Side-chain changes in a minibinder against a DUF371 domain-containing protein

A histidine in a loop, offering both a ring to pack against and nitrogens for hydrogen bonding, marked the site studied on the target, a DUF371 domain-containing protein from Natrialbaceae. The site also held aspartates, arginines, tyrosines and small polar residues, mostly in loops. The binder was a helical protein of 76 residues. All structures and effects on binding were computed from models of the complex, and none was measured.

Target sequence: MEEVIQARGHEHVSADHASTFEVTTDDYLTPAGDCILAIEADRSPADFDPGFVAACQNADATITVTIEADGYTESVSGHGHPDLELTNERSAVGRTSDYVDDRTIMVGAEFAAEGFDRDLVDALADGAEATVTIRVE

Starting binder: NEELLKLIRKAIAIVDLLYDGVTYAIRELEYFIKNSKDPNSEEVKIAKEIIKRLIKIKEEIKAFHDFLLELEKEAQ

Folding the sequences together gives this model.
């Protein structure tokens, strides 16, 4: 099952955060947002299909986030959690930890913002349009 | 060493929450300032001062987070 978000980069995308990555509906980004890869997302976790949400609410589910911009692509995998809410209206967050809040779409991520391909990050820092795909299996 | 590694990972999770929370607070204050009708109001001046302090706190949290991640690598 998949959910797709259209978003874009921003000049302040740095992807320096070691434990999280984030895609947000916010229309601004400052250097303080070092986990954020893309802004102006057209959807949030609150917009996801109930069947997709239910599939994510399982610790055995594999969740894969793929970000593509300007011909570059990167995927990171982690897993679901029975306590995932997917109710936040602003941001989707992947975490290398097992912490869950209403923004969390993935726990146990293999890497965070700092692990994303630097060519992809540079394209996002140039403001490229981004497609974010979240898959649960 | 397995016991210590578990404690380090718990500390990392807690510090990650602090880092996320401070980042969120800064972003909300920046949004407030961006949408203010009076950039010279007392409220905007207070928000700017809070942001300055939160940025310093965030820098310390990031440094500590980096330290804990290094300890985790060494403990494995």

In the starting model, binder helix 1 supplied most of the interface. Its Y19 lay against that histidine, target H17, while its D20 formed salt bridges with target R95 and R103. Each mutant was made from the best design so far, called the parent, and compared with it.

(1) The binder bearing L17R and Y31F was predicted to perform like the parent. On helix 1, arginine at position 17 rested against target Y99 as leucine had, plausibly through its aliphatic stem. The ring at position 31, now without a hydroxyl, moved from target Y28 to R90. Neither change was kept.

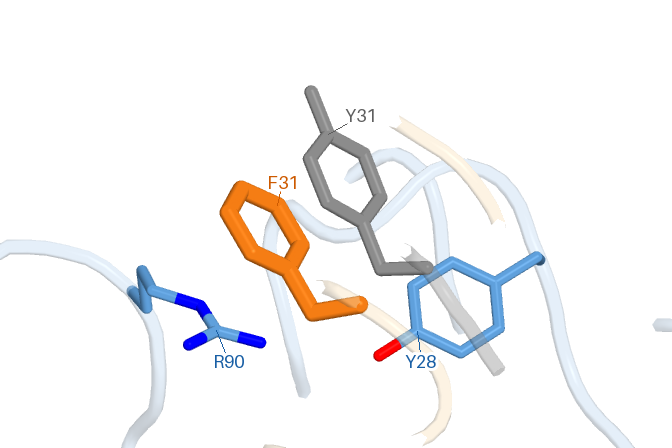
Binder change Y31F beside target Y28 and R90, with the old side chain in gray, the new one in orange and target residues in blue. The close-ups each come from a single predicted structure, whose polar contacts are dashed; the discussion ignores those that don't recur across predictions.

(2) Judged against the parent, H65W and L69I conferred essentially no change in predicted binding. On helix 2, the larger tryptophan packed against target A18, which histidine had only grazed, while position 69 had no stable partner either way. Binder D16 lost its contact with target S19, perhaps offsetting the gain. The parent was retained.

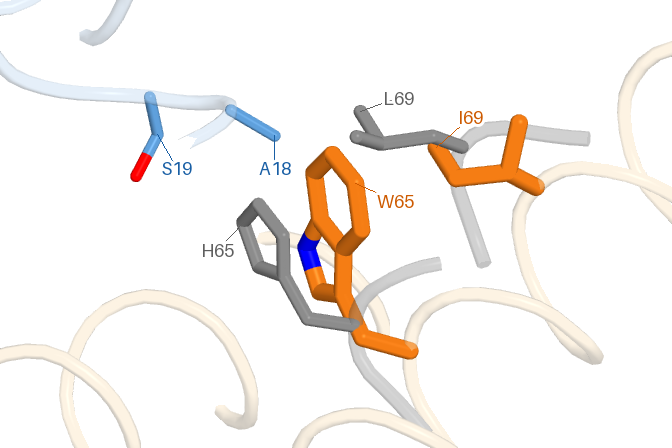
Binder changes H65W and L69I, with target A18 and S19.

(3) For the binder carrying I26Y and K62Y, the modelled association was disfavored relative to the parent. I26 on helix 1 had lain against target A32, and K62 on helix 2 had just brushed target D16. The tyrosines may have been too bulky beside these loops, but the mutant could not be placed reliably enough to tell. It was discarded.

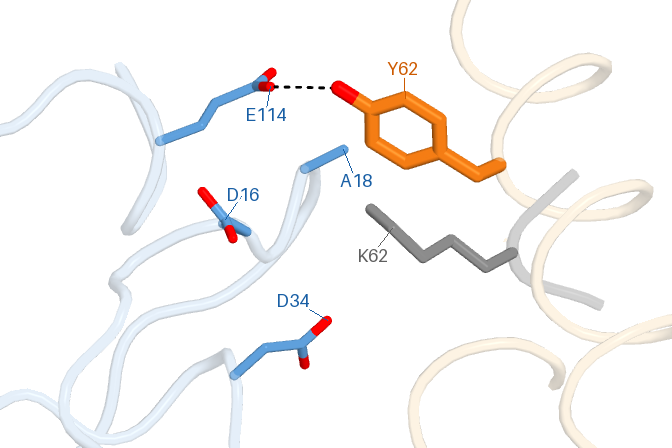
Binder change K62Y, with target D16, A18, D34 and E114.

(4) Predicted binding under D16Y and K58Q was preserved. Tyrosine at position 16 of helix 1 packed against target S19, as aspartate had. On helix 2, glutamine kept the hydrogen bond to the backbone of target A32 but gave up lysine's salt bridge to target D34. Neither original charge appeared essential, and the parent stood.

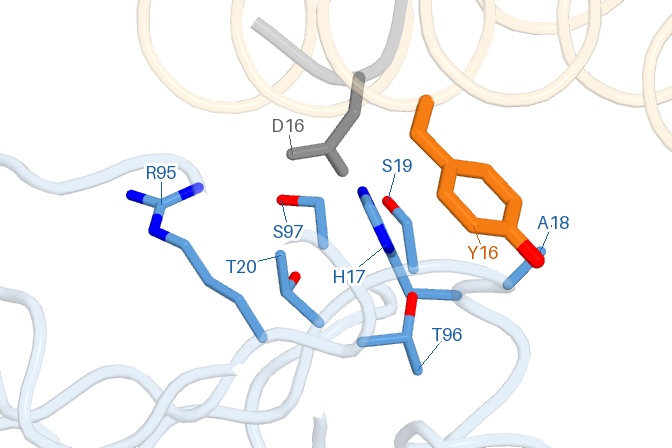
Binder change D16Y among target H17, S19, R95 and S97.

(5) The binder bearing D20V and Y24F was predicted to underperform the parent and was dropped. Both positions lay on helix 1, where Y24 had no consistent partner. Valine could not replace the salt bridges from binder D20 to target R95 and R103, making it the likelier cause, although the changes were not separated and the mutant's binding mode was uncertain.

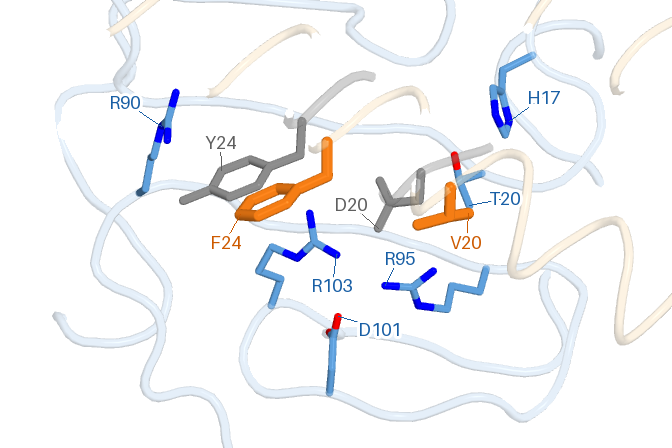
Binder changes D20V and Y24F, with target R95, D101 and R103.

(6) Judged against the parent, Y19S and E30L diminished predicted binding and were rejected. On helix 1, Y19 had packed against target H17 and hydrogen-bonded to D34, while E30 had both packed against and hydrogen-bonded to target T30. Serine was probably too short to substitute, and a leucine side chain cannot hydrogen-bond, but no dependable model of the complex emerged to test either reading.

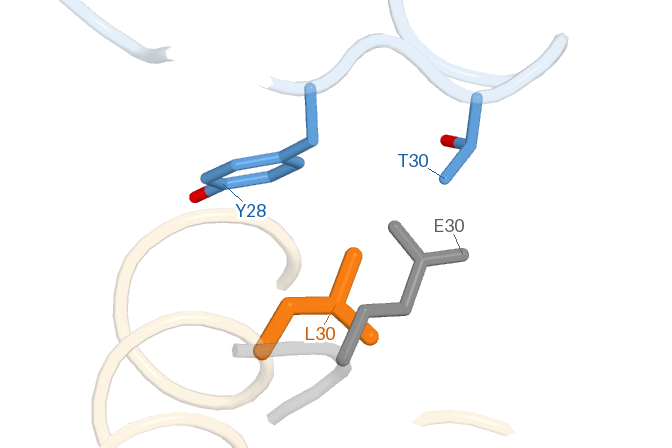
Binder change E30L near target Y28 and T30.

(7) For the binder carrying D16N and L17A, the computed association was on par with the parent. Asparagine stayed against target S19, whereas the short alanine lost leucine's contact with target Y99. Binder D20 gained packing against target T20. The Y99 contact therefore seemed dispensable, or compensated, in this background. The changes were not carried forward.

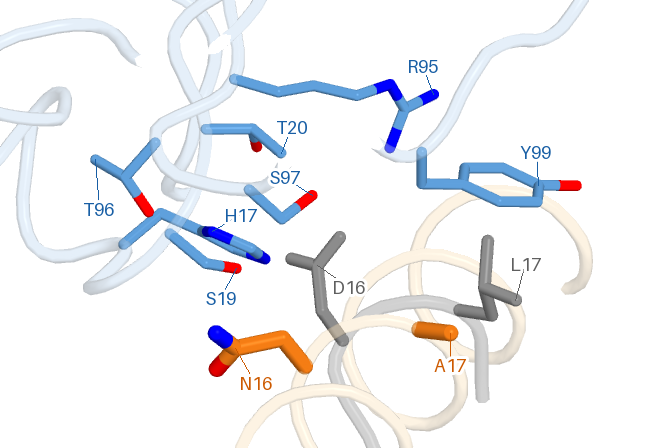
Binder changes D16N and L17A, with target S19, T20 and Y99.

(8) Predicted binding under E30N and H65T was impaired, so the parent remained. H65 on helix 2 had scarcely reached target A18, whereas E30 on helix 1 had hydrogen-bonded to target T30. The shorter asparagine may have failed to span that gap, though the mutant's placement was too doubtful to confirm this.

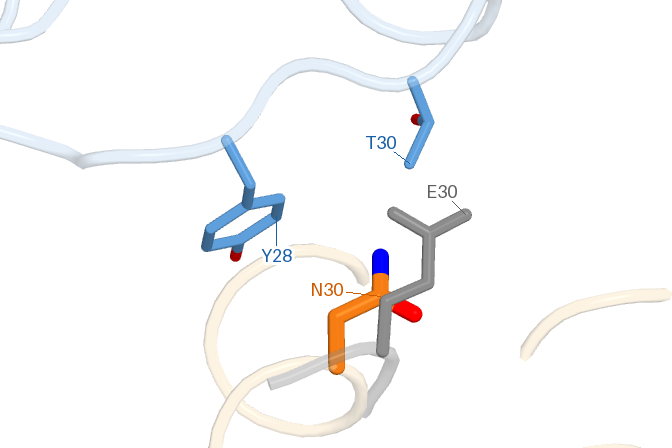
Binder change E30N near target Y28 and T30.

(9) The binder bearing D16A and Y19L was predicted to outperform the parent and replaced it. Position 16 exchanged packing against target S19 for a backbone hydrogen bond to it. Leucine at position 19 still lay against target H17, without tyrosine's hydrogen bond to D34, and binder D20 gained contact with target T20. The smaller side chains may have let helix 1 settle closer, but neither could be credited alone.

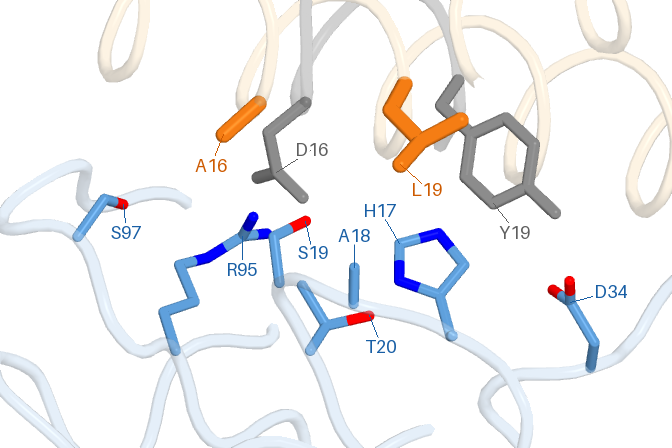
Binder changes Y19L and D16A, with target H17, S19, T20 and D34.

(10) Judged against this new parent, A16L and I26F weakened predicted binding and were set aside. Leucine retained the backbone bond to target S19 and added packing against A18 and S19, while phenylalanine firmed up a now marginal contact with target A32. However, binder R27 came near the similarly charged target R90. That repulsion may have contributed, since the added packing did not explain the decline.

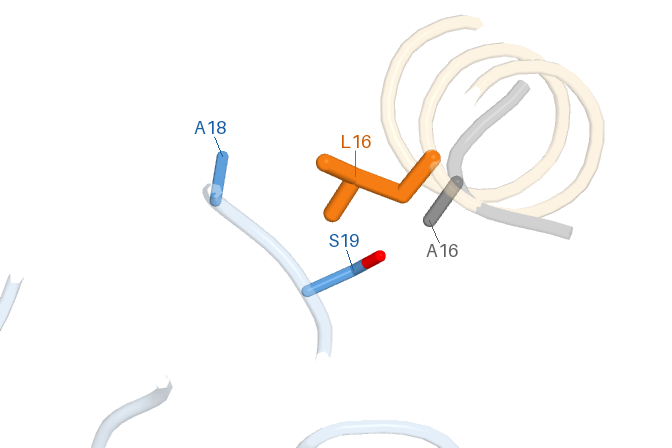
Binder change A16L beside target A18 and S19.

(11) For the binder carrying E28G and E30R, the modelled association was strongly disfavored, and the parent was kept. Glycine removed the carboxylate paired with target R90 and may have destabilized helix 1, while arginine reversed the charge facing target T30. No trustworthy arrangement was obtained for the mutant. Every replacement of binder E30 had now accompanied a decline, though always alongside another change.

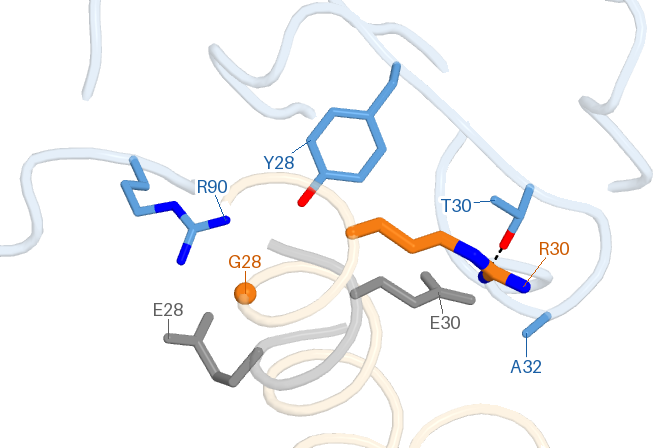
Binder changes E30R and E28G, with target Y28, T30 and R90.

(12) Predicted binding under L17I and N35H was improved, and both changes were adopted. Isoleucine met target Y99 as leucine had, and position 35, farther along helix 1, made no lasting contact before or after. Binder Y31 gained packing against target D26. These small differences did not clearly account for the improvement.

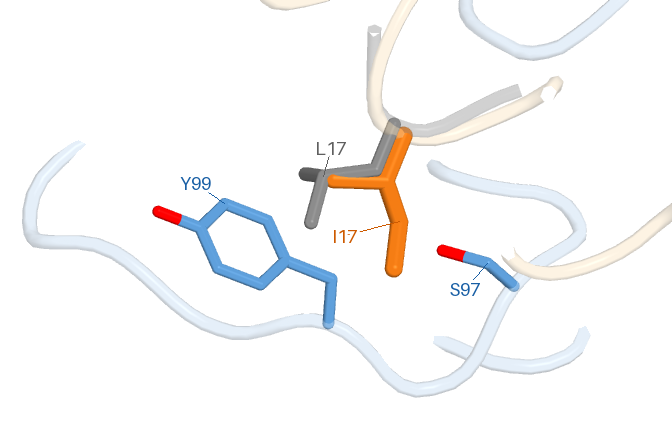
Binder change L17I beside target S97 and Y99.

(13) The binder bearing A13N and R27M was predicted to outperform the parent and succeeded it. Early in helix 1, where alanine had lacked a stable partner, asparagine packed against target S97 and hydrogen-bonded to the backbone and side chain of D98. Binder I17 also reached S97. Methionine at position 27 lay against target G33 and C35, a patch suited to a flexible nonpolar chain, replacing arginine's salt bridge to D26, backbone bond to Y28 and packing against Y28 and I36. Binder D20 no longer sat near the like charge of target D101. Either change could have driven the gain.

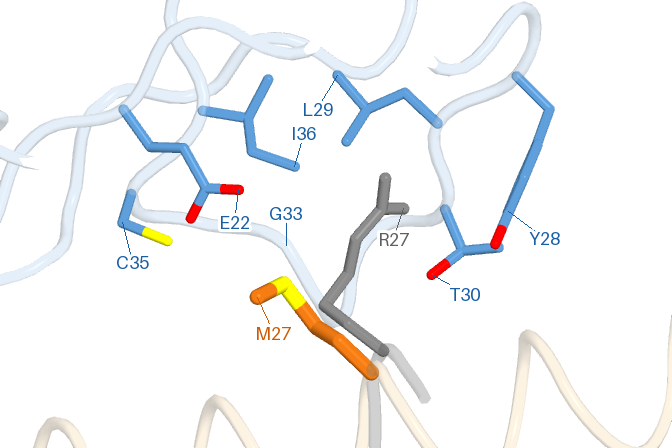
Binder change R27M, with target Y28, G33, C35 and I36.

(14) Judged against the parent, A16I and I17Q greatly diminished predicted binding and were discarded. Isoleucine touched target S19 but lost the backbone hydrogen bond, and glutamine lost the packing against target S97 and Y99. Binder N13 also let go of target S97 and D98, a loss not redeemed by new bonds from binder K58 and K62 to target A32 and D34. Since Y16 and A17 had been tolerated in the starting binder, disengagement of this whole stretch of helix seemed a better explanation than bulk or the Y99 contact alone.

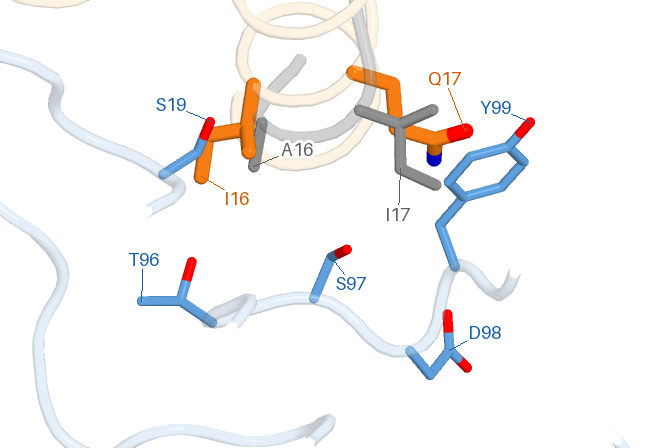
Binder changes A16I and I17Q, with target S19, S97, D98 and Y99.

(15) For the binder carrying Y24Q and Y31T, the computed association was level with the parent, which was retained. Y24, by now resting against target R103, gave way to a glutamine hydrogen-bonded to it. Threonine hydrogen-bonded to target Y28 in place of tyrosine's packing against Y28 and R90. Binder E28 lost its salt bridge to target R90 as binder K62 gained one to target E114, and the exchanges apparently balanced.

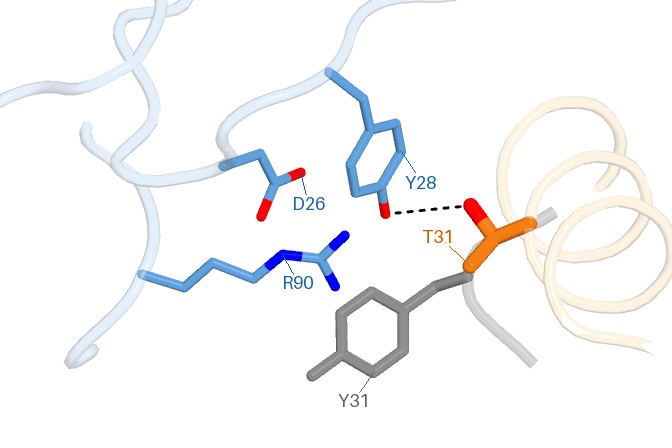
Binder change Y31T, with target D26, Y28 and R90.

(16) Predicted binding under Y31R and K34H was improved, and both changes were kept. Arginine gave up tyrosine's contact with target Y28 but formed a salt bridge to D26, still packing against target R90 despite their shared charge. Histidine, late in helix 1, lay against target Y28 as lysine had in the parent. The new salt bridge plausibly outweighed the repulsion, although its effect was not isolated.

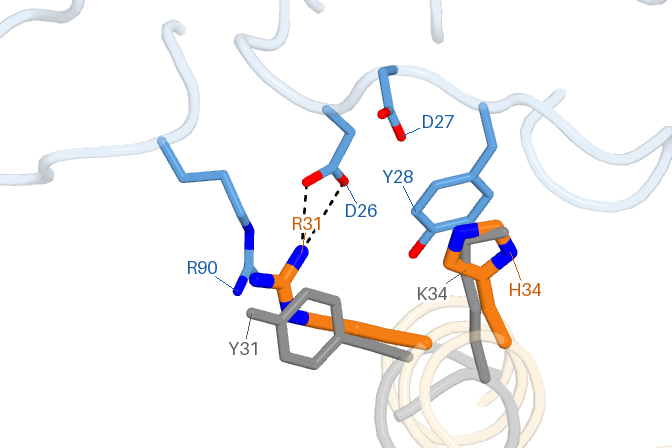
Binder changes Y31R and K34H, with target D26, D27, Y28 and R90.

This last mutant was the best design overall, combining A13N, D16A, L17I, Y19L, R27M, Y31R, K34H and N35H. Its interface was modelled with confidence, and its predicted binding was far better than that of the starting binder.

Final binder: NEELLKLIRKAINIVAILLDGVTYAIMELERFIHHSKDPNSEEVKIAKEIIKRLIKIKEEIKAFHDFLLELEKEAQ

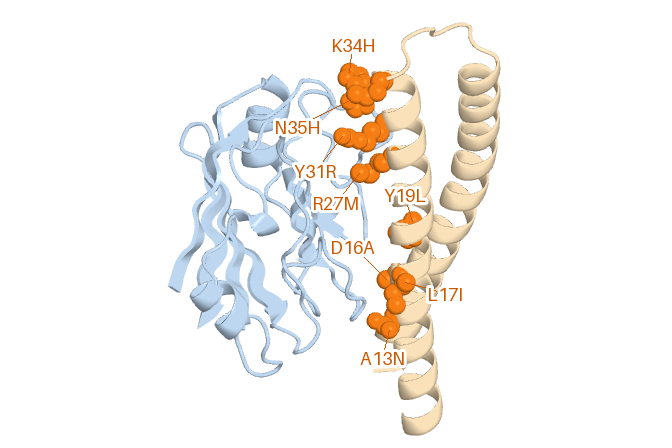
The final complex, with the target in pale blue, the binder in pale orange and side chains that differ from the start as orange spheres.

Overall, the predictions favored an interface carried by helix 1. At one end, they favored asparagine at binder position 13 to bond with target D98, alanine at 16 with its backbone bond to target S19, and isoleucine at 17 against target S97 and Y99. In the middle, they favored nonpolar chains, with leucine at 19 against target H17 and A18 and methionine at 27 against target G33, C35 and I36, while binder T23 hydrogen-bonded to target H17. Acidic residues remained at binder position 20 for target R95 and R103, at 28 for R90 and at 30 for T30. At the far end, arginine at 31 paired with target D26 and histidine at 34 met target Y28. Helix 2 lent support through K58 and H65.

The predictions disfavored mutants that removed those acidic residues, put an aromatic ring at binder position 26, shortened position 19 to serine, or replaced A16 with leucine or isoleucine. Because changes came in pairs, these preferences applied most securely to the combinations tried. Added packing alone did not ensure better predicted binding, and the favored designs were those that kept helix 1 engaged along its length.